# Tuning a minibinder against a STAS/SEC14 domain protein

The starting design was a 63-residue helical minibinder, modeled against a STAS/SEC14 domain-containing protein from Ignavibacteria. Every structure here was computed, so read each effect on binding as a prediction rather than a measurement.

Target sequence: MSYNINYTDEFEYVKAVINGKWPENSAEMHKSILASCKGHAIPKLLIDVEGLEDNPTPLQDFNTIKLMQKLGYEKIHKIAVYDKLKNKNANDIFEGLAFNTNLKMRFFYNEQDALNFLLNK

Starting binder: MTHEELRAELQELAEEVKARSEGGDVSDDASLLVEMVRSYPEIGEDPFSDDELREMIEMLRQA

Predicted starting complex, target first:
């Protein structure tokens, strides 16, 4: 029941690649990701979740949004999540919930589209 | 309760809480949970487990 995150500082954004299983409690994961943006004046974040072995449940998605609000993710300028196309239906629901919470998050299924979102105004 | 009965109770509670939220006296957390529940099918296959259904029902009862 474990995951790992590999961080790459691309200077204009931080890339976080997540592999393994989604944890039942994701608080440490999300604190670590937020901390990776420390030192960026205008934080931009690419989260690659293609390597996740399982999908968060709908209740886990709800809890993730509440956790991200609590931790202060609204201060990240743009968040691009790069995922498998098969997850699009669930991700569209997540995007809708995130929009109502002022999280600047979008899901992408092509890495170049994610980078275009992060790096274009 | 069966899965189908739990799903129906969850939907009923979500609609009750939504009606109260339109009156302006429901927490942001409850409103977000209602939005999530209403985004999934009421009838047919859904991604909720029985344990998750029970947890969400309890959350909405306390809303």
């Amino acid at each position: 029941m474990s995951y790992n995150i590999n961080y790459t500082d691309e200077f204009e954004y931080v890339k976080a690649v997540i592999n393994g299983k989604w944890p039942e409690n994701s608080a440490e994961m999300h604190k670590s990701i937020l901390a990776s943006c420390k030192g960026h004046a205008i934080p931009k974040l690419l989260i690659d979740v293609e390597g996740l072995e399982d999908n968060p449940t709908p209740l886990q998605d709800f809890n993730t949004i509440k956790l991200m609000q609590k931790l202060g993710y609204e201060k990240i300028h743009k968040i691009a999540v790069y995922d498998k196309l098969k997850n699009k239906n669930a991700n569209d629901i997540f995007e809708g919930l995130a929009f109502n919470t002022n999280l600047k998050m979008r899901f992408f299924y092509n890495e170049q589209d994610a980078l275009n979102f992060l790096l274009n105004k | 309760m069966t899965h189908e009965e739990l799903r129906a109770e969850l939907q009923e509670l979500a609609e009750e809480v939504k009606a109260r939220s339109e009156g302006g006296d429901v927490s942001d957390d409850a409103s977000l949970l209602v939005e999530m529940v209403r985004s999934y099918p009421e009838i047919g296959e859904d991604p909720f487990s029985d344990d998750e259904l029970r947890e969400m029902i309890e959350m909405l009862r306390q809303a």

The binder sat on a largely helical, hydrophobic patch of the target. Its second helix laid Leu32, Leu33, Met36, Ser39 and Tyr40 across a surface that included the target's Pro58, Phe62, Ile93 and Leu97. The following loop covered target Pro58, and the third helix ran past target Thr57, Leu59 and Phe62.

A script chose the mutations, each time applying them to the best design so far, which I call the template.

## Design 1: L33A

Leu33, on the binder's second helix, packed against target Phe62. Following L33A, the binder was predicted to bind much more weakly.

Alanine still touched Phe62, and binder Met36 now reached that ring too. A lone methyl group probably buried too little of the aromatic surface to replace leucine. The starting design remained the template.

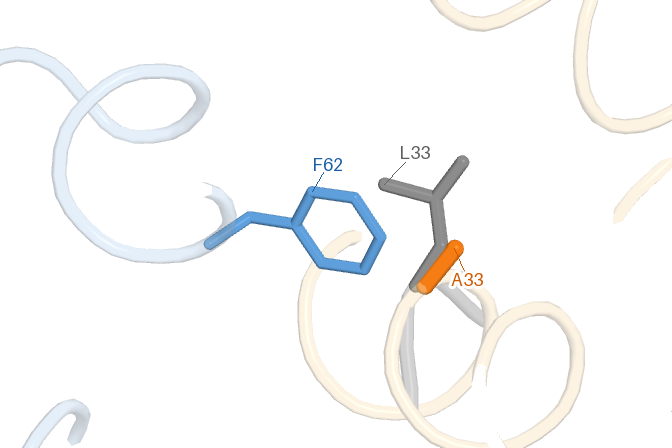
L33A beside target Phe62, with the old side chain in gray, the new one in orange and target residues in blue. In every panel, a dashed line is a polar contact in that particular model; only those that persist from model to model count as bonds in the text.

## Design 2: E35Q

Glu35, also on the second helix, lay against target Leu97 and hydrogen-bonded to target Asn100. The modeled interaction of the E35Q variant gained strength, and it became the template.

Glutamine kept both contacts and added a hydrogen bond to the backbone of target Gly96, although binder Asp29 lost its salt bridge to target Lys66. An amide can donate a hydrogen bond to a backbone carbonyl, which a charged carboxylate cannot, and that likely explains the gain.

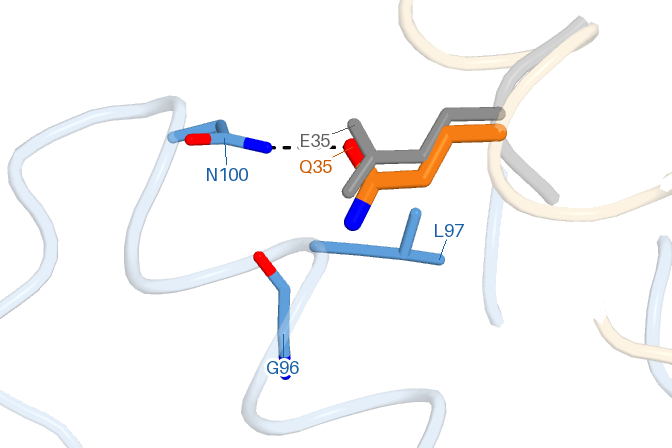
E35Q with target Gly96, Leu97 and Asn100.

## Design 3: D28S

Asp28, on the binder's second helix, had no steady contact with the target. With D28S introduced, the predicted verdict was essentially no change.

Serine made no lasting contact either, so the charge here seemed to matter little. The template kept its aspartate.

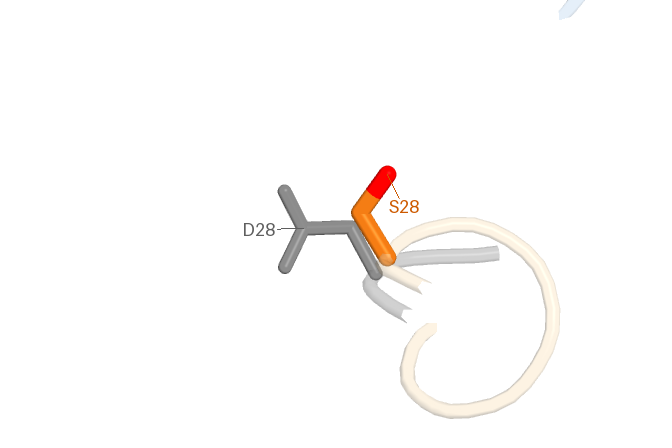
D28S, with no target residue near enough to draw.

## Design 4: L32Y

Binder Leu32 nestled among target Phe62, Leu97 and Thr101. Set against the template, the L32Y variant's predicted binding was judged far worse.

The variant could not be placed reliably on the target. A rigid ring tipped with a hydroxyl may have been a poor fit for this hydrophobic hollow, and leucine stayed.

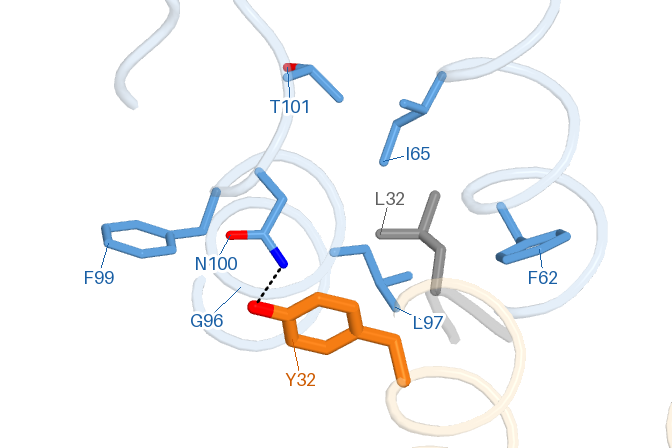
L32Y among target residues including Phe62, Ile65, Leu97 and Thr101.

## Design 5: L33F

This mutation put an aromatic ring where binder Leu33 met target Phe62. The prediction flagged L33F as a possible loss of affinity, and it was not kept.

Phenylalanine still touched Phe62, but the third helix's contacts shifted. Binder Met59 left Phe62 for target Leu59, while binder Glu52 stopped packing on target Thr57 and hydrogen-bonded to the Leu59 backbone. The larger ring may have crowded a spot that leucine fitted well.

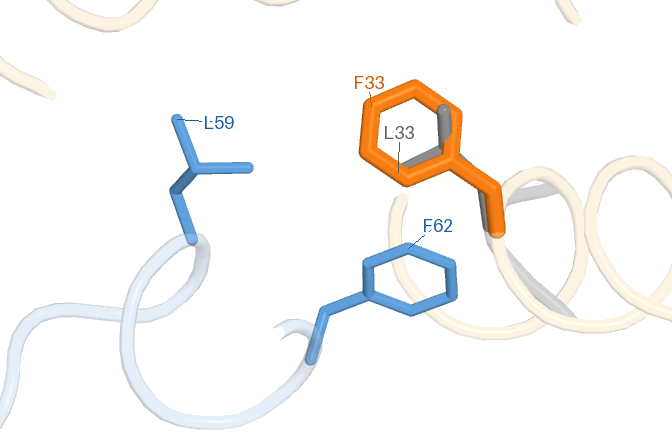
L33F next to target Leu59 and Phe62.

## Design 6: L33V+S39M

Two positions on the second helix changed together: Leu33, which touched target Phe62, and Ser39, which touched target Ile93. Following L33V+S39M, the binder was expected to bind far more weakly.

No dependable binding pose emerged. Valine is shorter than leucine and less comfortable in a helix, while methionine needs much more room than serine. Either could have been responsible, and neither was carried forward.

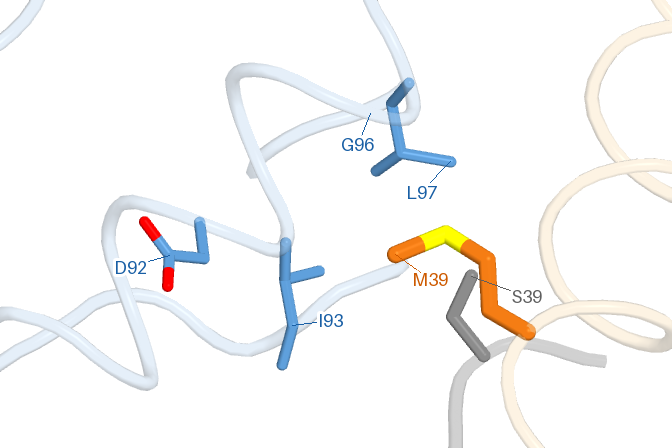
The S39M mutation near target Asp92, Ile93, Gly96 and Leu97.

## Design 7: L33H+P47K

Here binder Leu33, against target Phe62, changed along with Pro47, a loop residue resting on target Pro58. The modeled interaction of the L33H+P47K variant lost a great deal of strength, so the template stood.

Its position on the target was uncertain. Both mutations made a nonpolar contact more polar, and removing proline may also have loosened the loop, but their effects could not be separated.

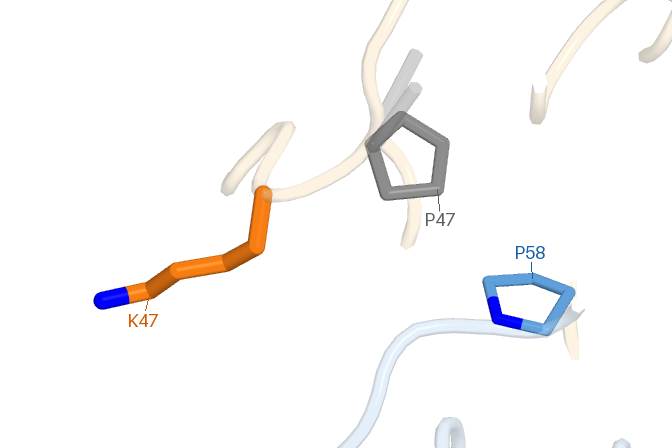
The P47K mutation beside target Pro58.

## Design 8: S39D

Binder Ser39 sat against target Ile93. With S39D introduced, the predicted verdict was severe impairment, and serine was retained.

Aspartate still touched Ile93, so the contacts alone did not explain the drop. One possibility is the cost of pressing a carboxylate against a hydrophobic side chain, away from water and with no positive partner.

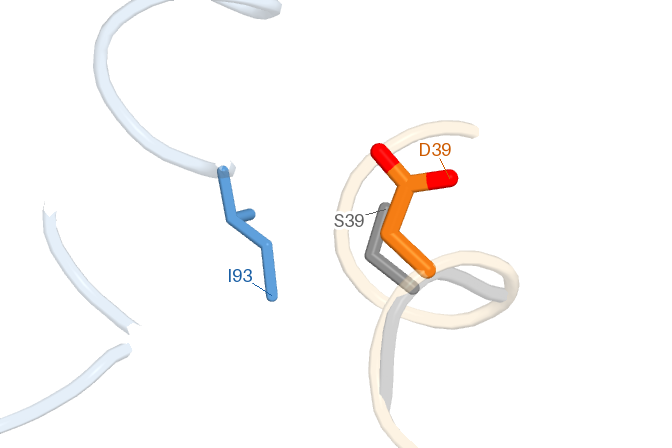
S39D against target Ile93.

## Design 9: D29W

In the template, Asp29 on the second helix leaned on target Lys66. When the D29W variant was compared with it, predicted binding was judged about equivalent.

Tryptophan touched both Lys66 and target Phe62, and binder Leu32 picked up target Ile65. The extra packing brought no clear benefit, perhaps because it only made up for the missing negative charge near the lysine. The template was unchanged.

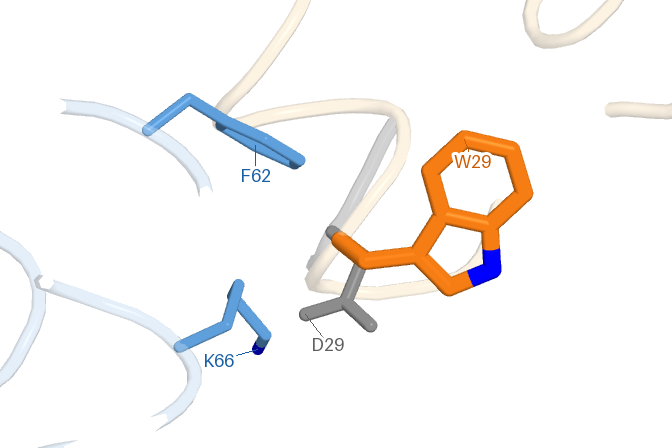
D29W with target Phe62 and Lys66.

## Design 10: L32K

Lysine replaced binder Leu32 in its seat among target Phe62, Leu97 and Thr101. The prediction flagged L32K as a possible large loss of affinity.

Of those partners, lysine kept only Phe62. Binder Gln35 also lost its hydrogen bond to target Asn100, though binder Asp29 regained its salt bridge to target Lys66. Together with L32Y, this suggested that the hollow suited a compact, nonpolar side chain. Leucine stayed again.

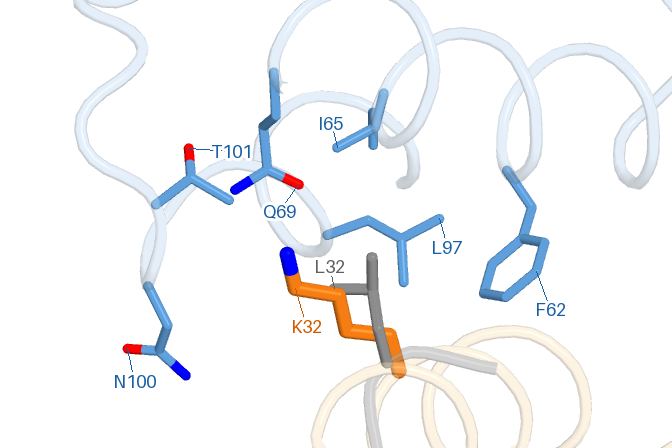
L32K among target residues including Phe62, Ile65, Leu97 and Thr101.

## Design 11: F48I

Phe48, in the binder's loop, packed against target Pro58. Following F48I, predicted binding was much weaker, and the mutation was dropped.

Isoleucine made no steady contact with the target, and the second helix's contacts rearranged. Among the changes, binder Ser39 moved from target Ile93 to Pro58, and binder Leu32 let go of target Thr101. Flat aromatic rings stack well on proline, and a branched side chain probably could not offer the same face.

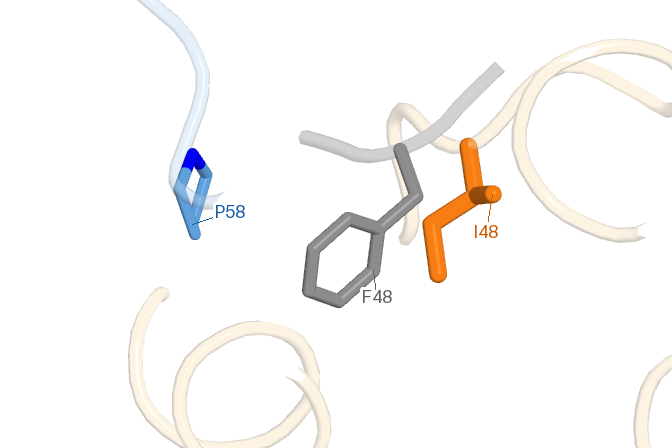
F48I beside target Pro58.

## Design 12: M56V

Met56, on the binder's third helix, lay against target Leu59. The modeled interaction of the M56V variant lost considerable strength against the template.

Valine only grazed Leu59, and the return of the salt bridge between binder Asp29 and target Lys66 did not make up the difference. The position seemed to need methionine's reach, and methionine was kept.

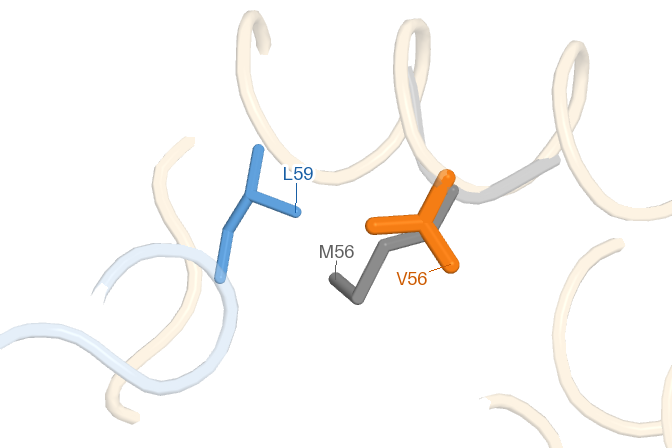
M56V facing target Leu59.

## Design 13: E12R

Glu12 sat on the binder's first helix and made no lasting contact with the target. With E12R introduced, the predicted verdict was little or no change.

Arginine also stayed out of the interface, which probably explains why reversing the charge mattered so little. The template kept glutamate.

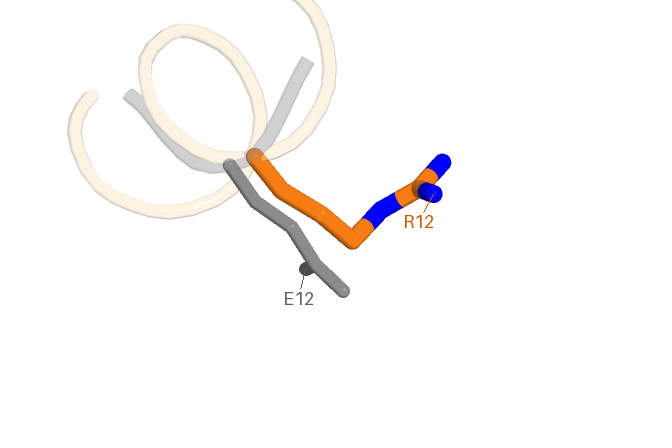
E12R, with no target residue within drawing range.

## Design 14: L33Y

Tyrosine took the place of binder Leu33 against target Phe62. Compared with the template, the L33Y variant's predicted binding was judged much worse, and it was set aside.

The model offered no trustworthy pose. Tyrosine fared worse than phenylalanine had, which suggested that its hydroxyl added a polar penalty to an already awkward fit.

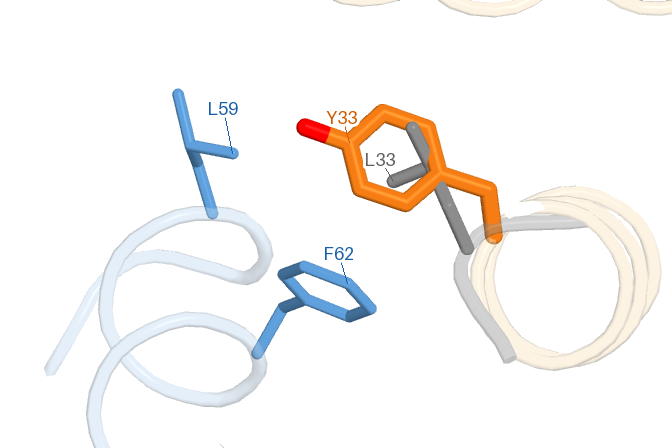
L33Y near target Leu59 and Phe62.

## Design 15: E52L

Glu52, on the binder's third helix, hydrogen-bonded to target Thr57 and packed against both that residue and target Leu59. The prediction flagged E52L as a possible major loss of affinity.

The variant had no well-defined placement on the target. Leucine's side chain cannot hydrogen-bond, so losing the link to Thr57 was a plausible cause. The template kept Glu52.

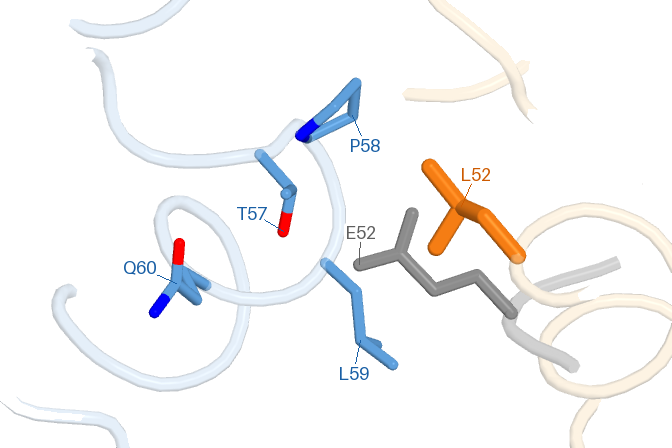
E52L with target Thr57, Pro58, Leu59 and Gln60.

## Design 16: E52D

This mutation shortened binder Glu52, the partner of target Thr57 and Leu59, by one carbon. Following E52D, the binder was predicted to bind more strongly, making this the new template.

Aspartate kept the hydrogen bond to Thr57 and the contact with Leu59, but no longer packed on Thr57. Since it added no contact, the reason was not obvious. A shorter, less flexible side chain may have held the same hydrogen bond at a lower cost.

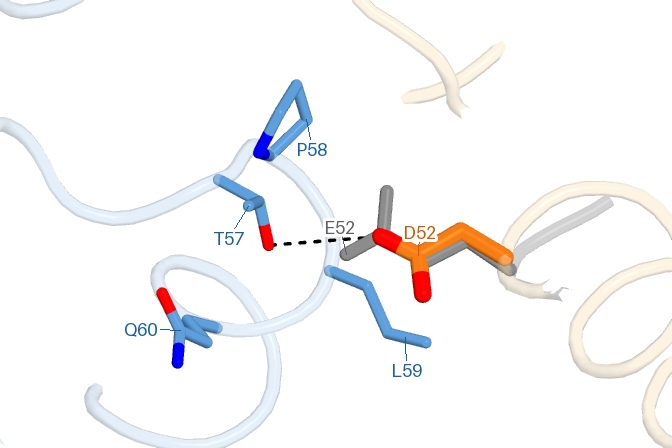
E52D with target Thr57, Pro58, Leu59 and Gln60.

## Design 17: P41A+F48H

Binder Pro41, in the second helix, had no steady target contact, while Phe48 in the loop rested on target Pro58. The modeled interaction of the P41A+F48H variant gained strength over the template, and both mutations were carried forward.

Ala41 stayed clear of the target, His48 kept the contact with Pro58, and binder Glu45 formed a hydrogen bond to target Asn89. Histidine preserved the flat ring that isoleucine had lacked, and alanine may have let the backbone settle differently. Neither was tried alone, so the credit belonged to the pair.

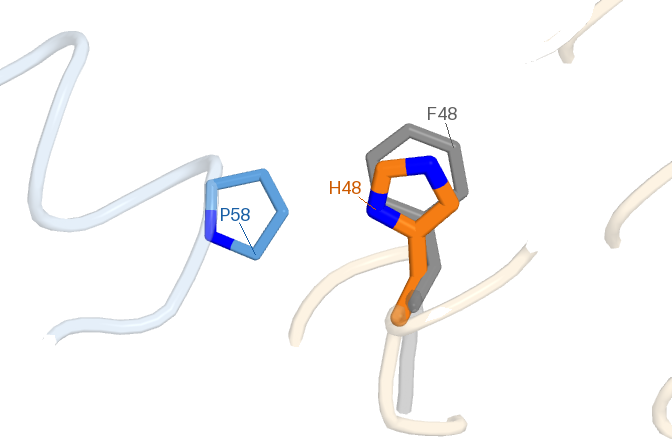
The F48H mutation against target Pro58.

## Design 18: E45D

Glu45, in the binder's loop, now hydrogen-bonded to target Asn89. With E45D introduced, the predicted verdict was no real change, and the template kept glutamate.

The shorter aspartate made no steady contact with the target. The bond to Asn89 therefore seemed to contribute little, and was unlikely to explain the previous design's gain by itself.

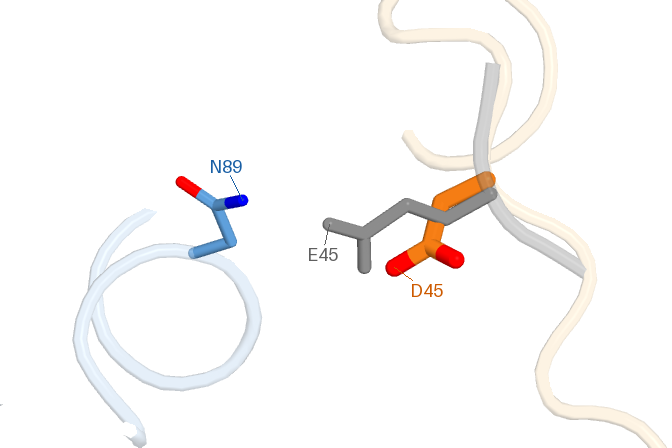
E45D near target Asn89.

## Design 19: L33H+P47D

Binder Leu33, on target Phe62, and binder Pro47, on target Pro58, were replaced together. Weighed against the template, the L33H+P47D variant's predicted binding was judged far worse, and neither mutation was kept.

As in Design 7, the pose was unreliable. Opposite charges at position 47 had now given the same result, but both designs also carried His33 and lacked the proline, so the cause remained open.

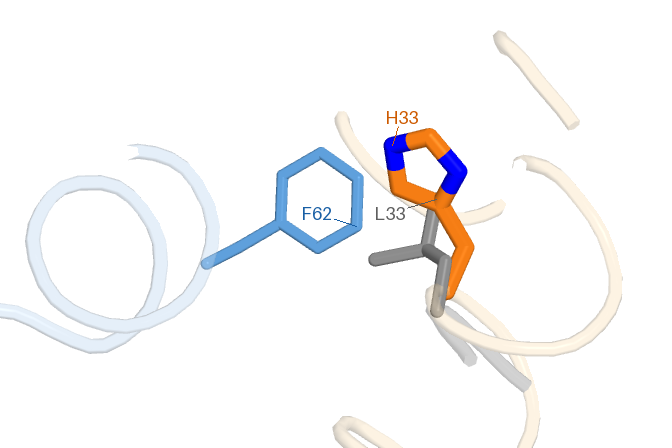
The L33H mutation beside target Phe62.

## What this target wants from a binder

The best design overall was Design 17, which carried E35Q+P41A+F48H+E52D. It was predicted to bind far better than the start, and its interface was modeled with confidence.

Final binder: MTHEELRAELQELAEEVKARSEGGDVSDDASLLVQMVRSYAEIGEDPHSDDDLREMIEMLRQA

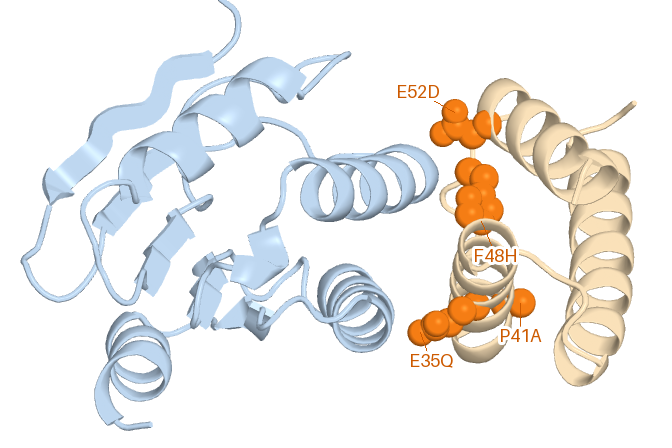
The final complex, with the target in pale blue, the binder in pale orange and the side chains that differ from the start as orange spheres.

The predictions favored a closely fitted hydrophobic center. Binder positions 32 and 33 did best as leucine, the first among target Phe62, Leu97 and Thr101, the second against Phe62. Position 56 preferred long methionine to valine for reaching target Leu59, and position 39 preferred small, neutral serine to aspartate beside target Ile93. Binder Met36, Tyr40, Glu55 and Met59 also packed on the target, but were never varied.

Over target Pro58, the models favored a flat ring at binder position 48, either phenylalanine or histidine, the latter tested only with Ala41. Binder Pro47 touched the same residue and was replaced only alongside L33H, so its importance was unresolved.

Around that center, the predictions favored well-placed hydrogen bonds: an amide at binder position 35 for the backbone of target Gly96 and for Asn100, and a short carboxylate at position 52 for target Thr57. Binder positions 12, 28, 29 and 45 tolerated the changes tried, with no predicted gain.

The models argued against aromatic rings at binder positions 32 and 33, charges at 32 and 39, shorter side chains at 33 and 56, and swapping the ring at 48 or the carboxylate at 52 for a branched hydrocarbon.